# Shaping a minibinder against a Flavobacteriales thioesterase

The starting design is an 86-residue minibinder that rests one strand and one helix against its target, a thioesterase from Flavobacteriales.

Target sequence: MKKFEKTFFASWTDLDPNWHVANHNYIKYAADTRVSFFSVIMLDKDKFEDLQIGPVLFYEHMHYYREILMGVEFNVNIEIDGYSEDGKFFSMFQNFYDNQGNHLAHLDLAFGIIDRRTRKLTSMPDTSFEILKKAPKSKTFKILRKEDMRKHGKFPEKNNRQ

Starting design: MTAEELKRYIREDGVRVNAVYDVRVENDRGRRYRLALLALYDRRGRARYAIYKRDDTGREDVLLVTTDYRRGKEEHFRILRELALQ

Predicted starting complex, target first:
């Protein structure tokens, strides 16, 4: 498949005080698009419940290029930027475009699949992974290693202040 | 139901339409499709679900109409997967 994208319209309830889509709603549109993509790869909510697995995001890094005005139609796509050979780690781009082809935003994200019973990363089911491998790829696509999940250099630290 | 019948139906008084899913794909052969799951509400608020398809020649089809949301959702994504992977 060469393209996968979802269509949205900016509604009144999504706007900030300046009558533009509020920044947190970009994440919402992107997540909504991923839910539809997961359904296409046969890894929907029912499948997650049956297997006792679930997705976990490691990071989301958003770039805003143009504001989205009320009533504007826009699209959010899916591009696979990488996966590990064992199907435990994934990186993805999601780009926002209007109907004129203007680039509105870019989301760089990474995720994995967690086994709910062990609380450890597990491989994406083979059926779903084989379909995901046929999804659109970014120009920077590569096979991922563990260190690629740390590309922003952020790690948890314990808060030891009183 | 045909695409023309759907277009006539959504123009009737009290009928409301909502696109529950509205996804566009292009397959490896360069064919483009829009596939939508439409919720159609009658004057009494009762819902039916229609799978609407449009290809890159402008041909429109209604592939399923059902009162069962779960069936409509499952078939929408099954068909979308088939179109995307051709």
């Amino acid at each position: 498949m060469k393209k996968f994208e979802k269509t949205f319209f900016a509604s009144w309830t999504d706007l900030d005080p300046n009558w533009h889509v509020a920044n947190h709603n970009y994440i919402k549109y992107a997540a909504d698009t991923r839910v539809s993509f997961f359904s296409v790869i046969m890894l929907d909510k029912d499948k997650f419940e049956d297997l006792q697995i679930g997705p976990v995001l490691f990071y989301e890094h958003m770039h805003y290029y143009r504001e989205i005005l009320m009533g504007v139609e826009f699209n959010v796509n899916i591009e696979i930027d990488g996966y590990s050979e064992d199907g435990k780690f994934f990186s993805m781009f999601q780009n926002f475009y209007d109907n004129q082809g203007n680039h509105l935003a870019h989301l760089d994200l990474a995720f994995g699949i967690i086994d709910r019973r062990t609380r450890k990363l597990t491989s994406m089911p083979d059926t779903s992974f084989e379909i995901l491998k046929k999804a659109p790829k970014s120009k920077t696509f590569k096979i991922l290693r563990k260190e690629d999940m740390r590309k922003h250099g952020k790690f948890p630290e314990k808060n030891n202040r009183q | 139901m045909t695409a023309e019948e759907l277009k006539r139906y959504i123009r009737e008084d009290g009928v409301r339409v909502n696109a529950v899913y509205d996804v566009r794909v292009e397959n490896d052969r360069g064919r483009r499709y829009r596939l939508a799951l439409l919720a159609l509400y009658d004057r009494r608020g009762r819902a039916r679900y229609a799978i609407y398809k449009r290809d890159d020649t402008g041909r429109e089809d209604v592939l399923l109409v059902t009162t069962d949301y779960r069936r409509g959702k499952e078939e929408h994504f099954r068909i979308l997967r088939e179109l995307a992977l051709q």

All structures and outcomes here come from a structural model: they are plausible predictions, untested by experiment.

The binder's first strand pairs with a target strand, forming backbone hydrogen bonds from Asp22, Arg24 and Glu26 to the target's Thr7, Glu5, Lys3 and Lys2. Its second helix lies against the target's Ser36, Ser39 and Val40 and reaches target Ile131 and Lys134.

Each candidate is made from, and compared with, the working design, meaning the best binder so far.

## p.Arg24Gln, p.Asn27Leu and p.Asp28Gln

What happens when the first strand and the following loop change together?

Computed binding drops sharply. Originally, binder Arg24 hydrogen-bonds to target Thr7 and Asn75, Asp28 bonds to target Met1 and Lys2, and Asn27 only grazes the target. The candidate cannot be placed reliably, so its contacts are unknown and no single change can be blamed.

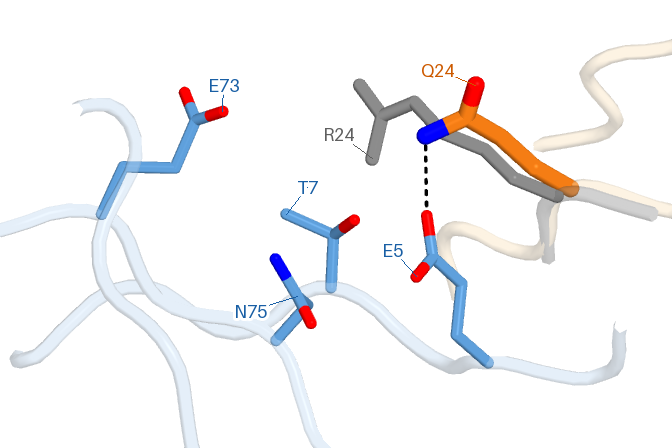
The change p.Arg24Gln, with the old side chain gray, the new one orange, and target Glu5, Thr7, Glu73 and Asn75 blue. These views use one predicted model apiece and draw its polar contacts as dashes; the discussion ignores those that don't recur across predictions.

## p.Arg24Glu, p.Glu26His and p.Arg70Tyr

How does replacing these three charged residues play out?

It is predicted to be severely damaging, leaving no dependable bound structure. Binder Glu26 had lain against target Lys2 and Lys3, and Arg70 had formed a salt bridge with target Asp46. Losing those complementary charges may hurt, as may placing an acid at position 24 beside target Glu5.

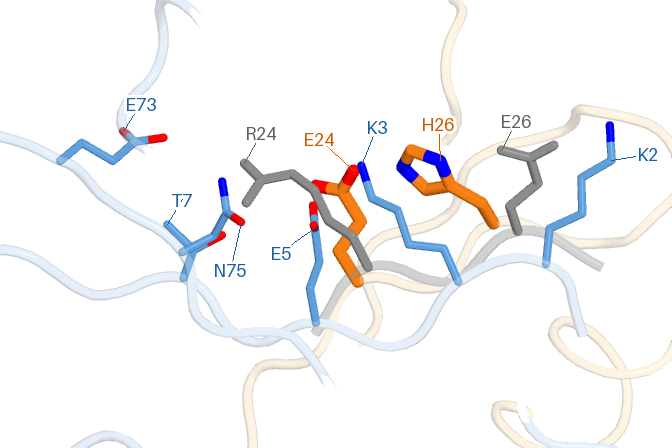
The changes p.Arg24Glu and p.Glu26His, with target Lys2, Lys3, Glu5 and Thr7.

## p.Glu74Arg

What does reversing a charge on the second helix do?

Computed binding stays about level, and the change is not kept. Binder Glu74 sits near the similarly charged target Asp46. Arginine removes that pairing but finds no lasting contact, which suggests the repulsion costs little.

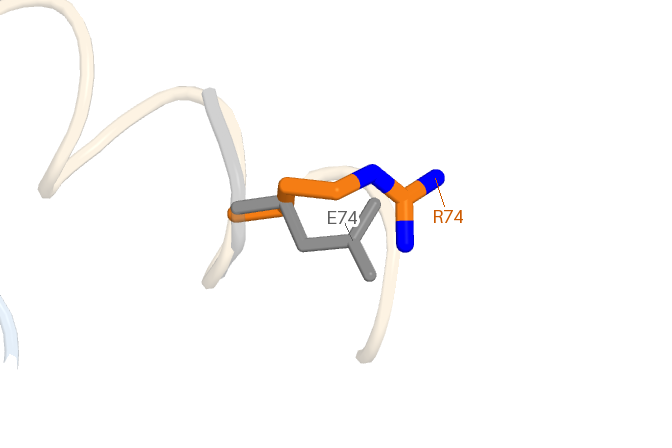
The change p.Glu74Arg, with no target residue near enough to draw.

## p.Asp28Glu

Does a longer acid in the loop make a difference?

It is predicted to be tolerated, with no clear gain, so the working design stays the same. Binder Glu28 preserves the hydrogen bonds to target Met1 and Lys2 and also leans on Met1, apparently to little effect.

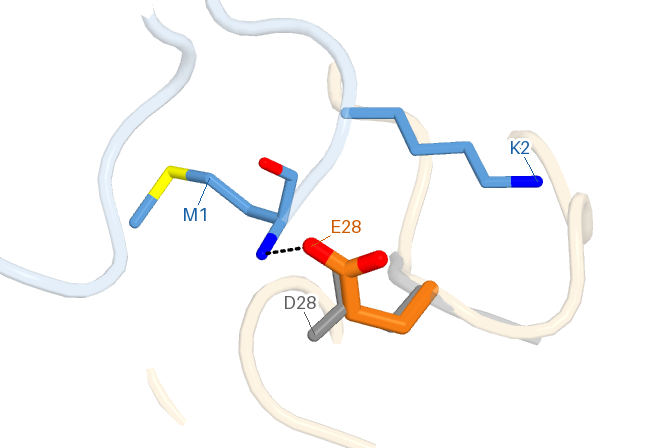
The change p.Asp28Glu beside target Met1 and Lys2.

## p.Val23Ile, p.Leu80Ile and p.Arg81Pro

What follows from bringing two isoleucines and a proline into the interface?

Computed binding falls steeply, and no trustworthy complex emerges. In the working design, Val23 touches target Phe4, Leu80 touches target Val40, and Arg81 hydrogen-bonds to the target backbone at Ser39 and Val40. Proline cannot donate those bonds and tends to disrupt helices, making it a suspect, though its effect is not isolated.

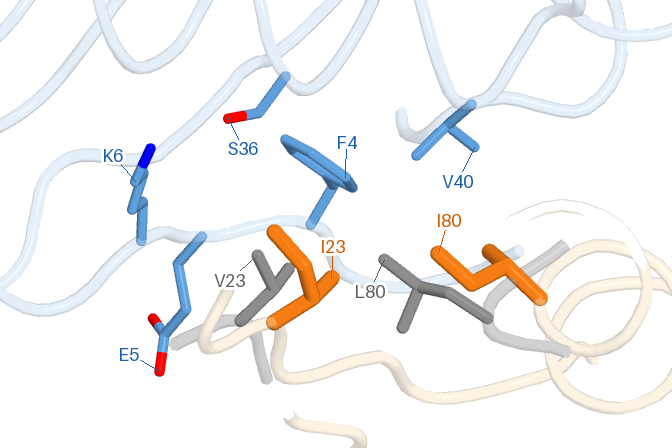
The changes p.Val23Ile and p.Leu80Ile, with target Phe4, Lys6, Ser36 and Val40.

## p.Asp28Asn, p.Arg70Leu and p.Arg81Lys

How does the binder respond to an amide in the loop and two replaced arginines?

The combination is predicted to be very damaging, and the binder's placement becomes uncertain. Leucine at 70 cannot form the salt bridge to target Asp46. Lysine at 81 keeps the charge but lacks arginine's fan of hydrogen-bond donors. Either could matter, as could the change beside target Met1.

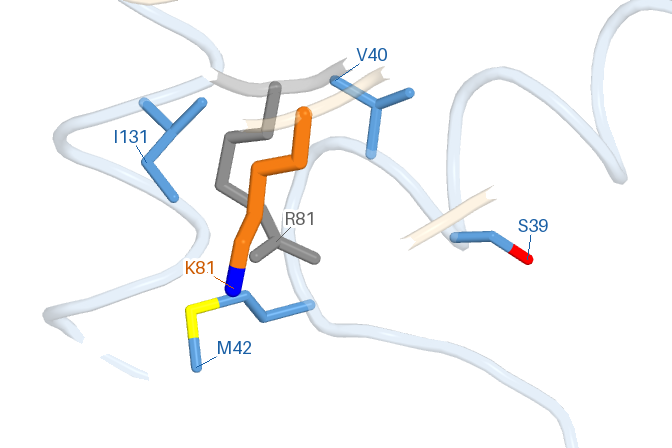
The change p.Arg81Lys among target Ser39, Val40, Met42 and Ile131.

## p.Arg81Phe

What is the effect of an aromatic ring at position 81?

This change sends computed binding far down, with no convincing bound arrangement. Binder Arg81 both rests against target Val40 and Met42 and bonds to the target backbone. Phenylalanine offers only nonpolar surface, so the missing hydrogen bonds are a likely cause.

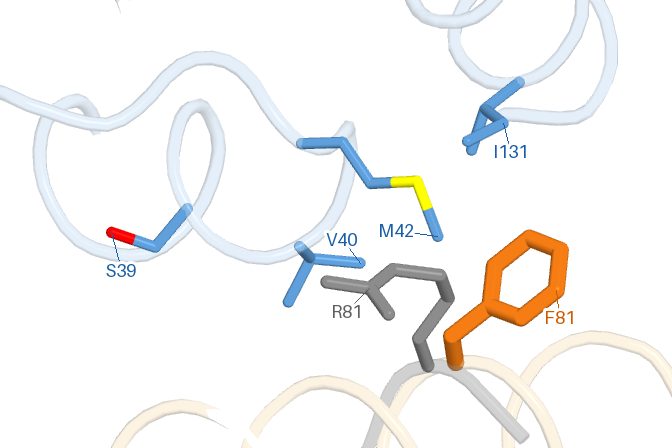
The change p.Arg81Phe, with target Ser39, Val40, Met42 and Ile131.

## p.Arg81Val

And what of a small, branched side chain there?

Valine is also predicted to be highly damaging, and the model settles on no reliable complex. It is probably too short to reach target Met42 and, like phenylalanine, cannot replace arginine's hydrogen bonds.

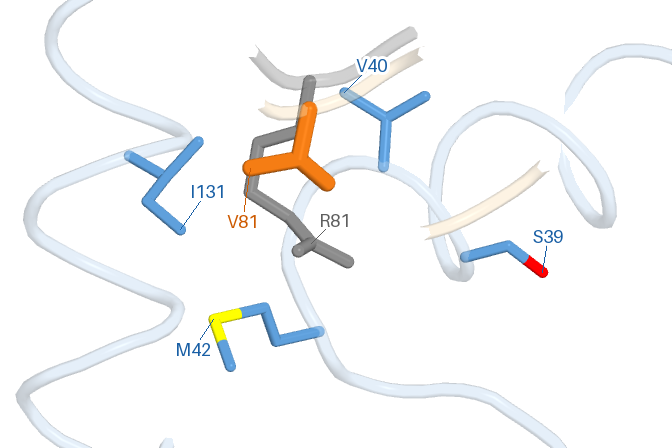
The change p.Arg81Val near target Ser39, Val40, Met42 and Ile131.

## p.Leu80His

How does histidine fare at the neighboring helix position?

Computed binding goes down a long way. Binder Leu80 makes a hydrophobic contact with target Val40. The candidate's placement is too uncertain to inspect, but a polar ring presumably suits this greasy patch poorly.

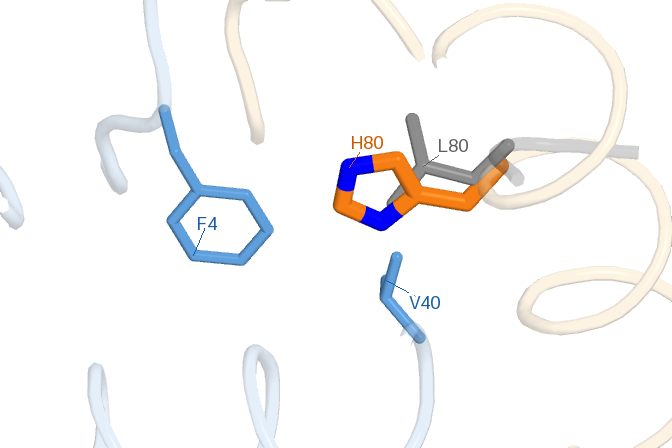
The change p.Leu80His beside target Phe4 and Val40.

## p.Val25Asp

What does aspartate do within the pairing strand?

The predicted damage is large, and no credible bound structure remains. Binder Val25 sits against target Phe4. Aspartate would put a charge beside that ring and is less suited to a strand than valine; both may contribute.

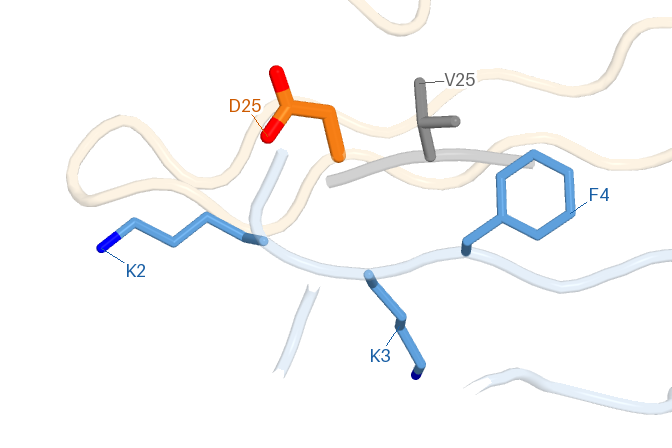
The change p.Val25Asp, with target Lys2, Lys3 and Phe4.

## p.Ala84Met

What comes of a longer side chain near the end of the second helix?

Computed binding declines greatly. Binder Ala84 touches target Met1; methionine keeps that contact and adds target Val40, but binder Arg81 loses its bond to the backbone of target Ser39. The extra bulk may disturb a more valuable interaction than it supplies.

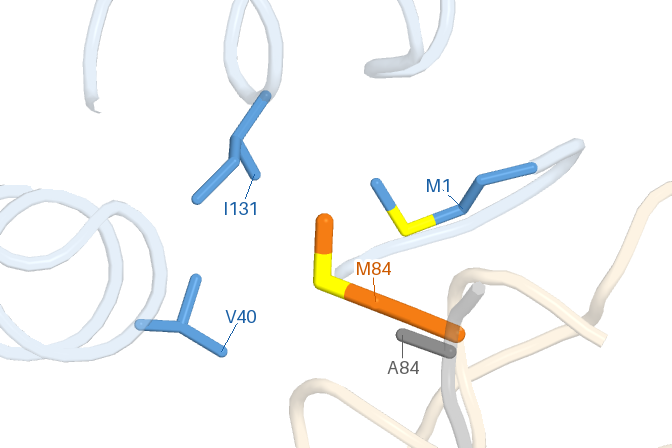
The change p.Ala84Met among target Met1, Val40 and Ile131.

## p.Asn27Gly, p.Gly72Ala and p.Glu74Arg

What if one glycine is added and another removed, alongside the charge reversal?

Together they are predicted to be strongly damaging, which the contacts do not explain. Binder position 27 still just brushes target Met1 and Lys2, Ala72 and Arg74 make no persistent contact, and Leu80 even gains one with target Phe4. Since p.Glu74Arg alone is tolerated, the glycine changes may be altering the binder's flexibility or shape.

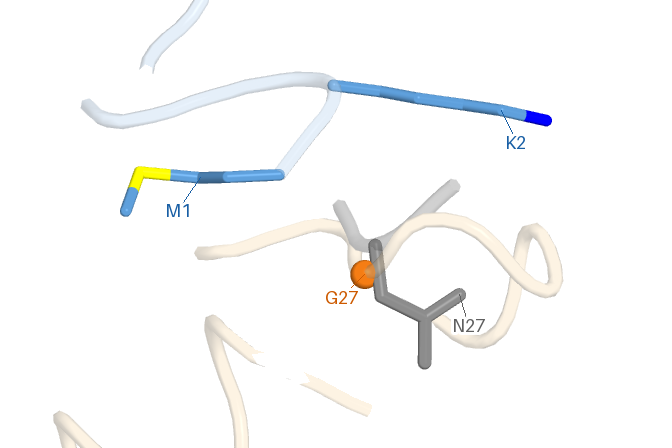
The change p.Asn27Gly near target Met1 and Lys2.

## p.Phe77Gln

How does an amide compare with the ring at helix position 77?

Computed binding goes down. Binder Phe77 covers target Ser36 and Ser39, whereas glutamine touches and hydrogen-bonds to Ser39 but leaves Ser36. The new bond seemingly does not repay the loss of the ring's broad surface.

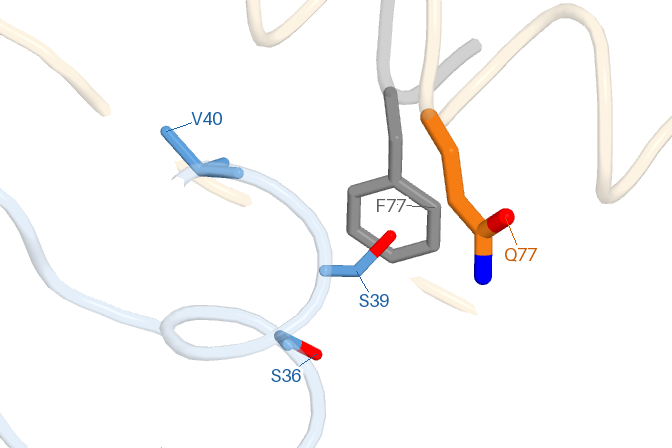
The change p.Phe77Gln, with target Ser36, Ser39 and Val40.

## p.Phe77Asp

How does an acid do in the same place?

It too is predicted to be damaging. Like glutamine, aspartate bonds to target Ser39 and loses target Ser36, again suggesting that coverage matters. Binder Val23 gains a contact with target Lys6, without making up the difference. The starting sequence remains the working design.

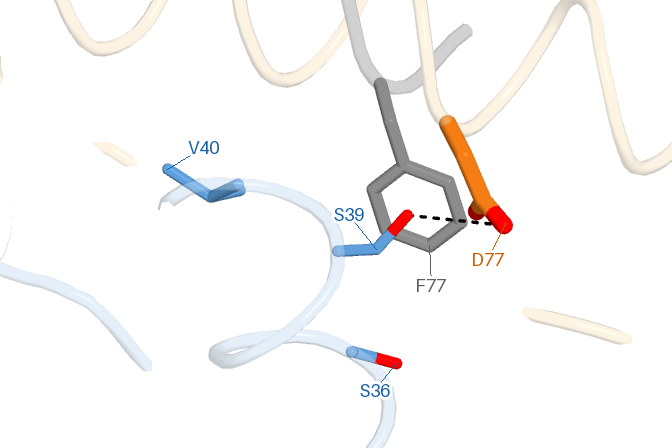
The change p.Phe77Asp beside target Ser36, Ser39 and Val40.

## p.Val23Ile, p.Asp28Glu and p.Glu82His

What results from changing strand, loop and helix at once?

Computed binding goes up substantially, and this candidate becomes the working design. Binder Ile23 keeps valine's contact with target Phe4 and extends to target Lys6. Glu28 retains its bond to target Met1 and now rests against it, while losing the bond to target Lys2. Position 82 has no stable target contact before or after.

Fuller packing may explain the gain, but no change earns the credit alone: p.Asp28Glu is neutral by itself, and the others are never isolated. Notice that p.Val23Ile also appears in the poorly performing proline candidate; a group's outcome need not describe each member.

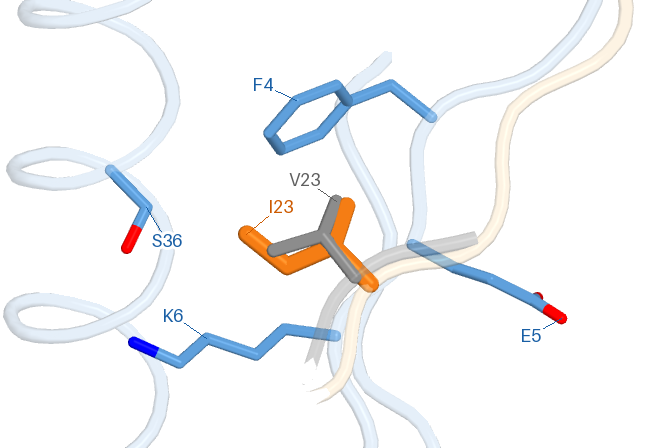
The change p.Val23Ile, with target Phe4, Glu5, Lys6 and Ser36.

## p.Tyr21Glu

What happens when a tyrosine on the first strand becomes an acid?

The change is predicted to be advantageous and joins the working design. Binder Tyr21 only skims target Lys6 and Ser36, while glutamate forms a salt bridge with the lysine and a hydrogen bond with the serine. These appear to outweigh two losses: binder Arg24's bond to target Asn75, and binder Arg81's packing against target Val40.

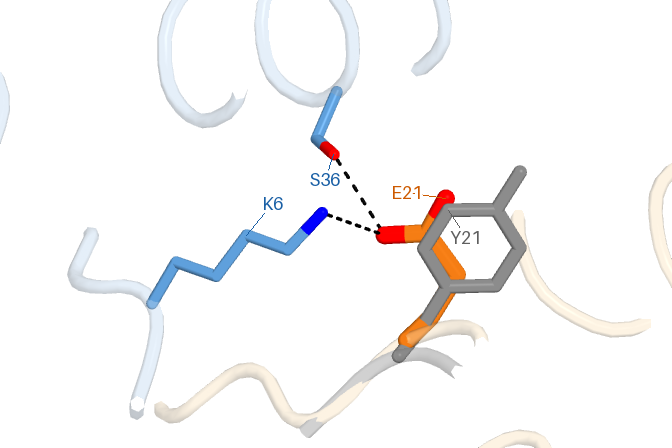
The change p.Tyr21Glu beside target Lys6 and Ser36.

## What this target wants from a binder

The best design overall carries p.Tyr21Glu, p.Val23Ile, p.Asp28Glu and p.Glu82His. Its computed binding is far above that of the start, and its interface is modelled with confidence.

Final design: MTAEELKRYIREDGVRVNAVEDIRVENERGRRYRLALLALYDRRGRARYAIYKRDDTGREDVLLVTTDYRRGKEEHFRILRHLALQ

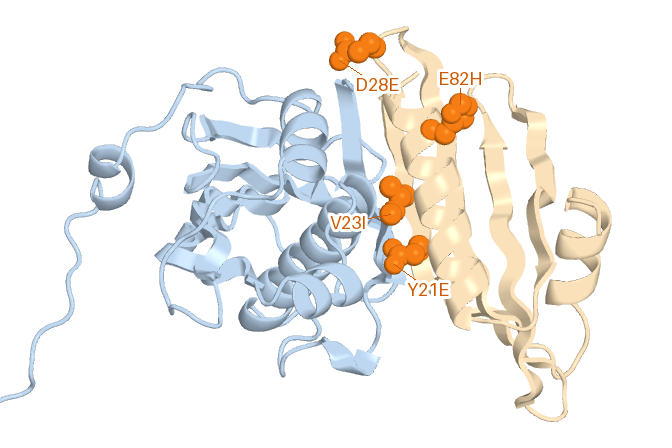
The whole final complex, with the target pale blue, the binder pale orange, and side chains that differ from the start as orange spheres.

The predictions favor a binder strand that pairs through positions 22, 24 and 26, with branched hydrophobic residues at 23 and 25 against target Phe4. They favor glutamate at 21, facing target Lys6 and Ser36, and support Ile23, Glu28 and His82 as a set.

On the binder's helix, they favor phenylalanine at 77 over the target's serines, leucine at 80 against target Val40, arginine at 81 to bond with the target backbone, and a small residue at 84. Leu85 contacts target Ile131 and Lys134, but no alternative is tested.

They argue against an acid at 25, polar replacements at 77 or 80, nonpolar replacements at 81 and added bulk at 84, even where such a change creates a new contact.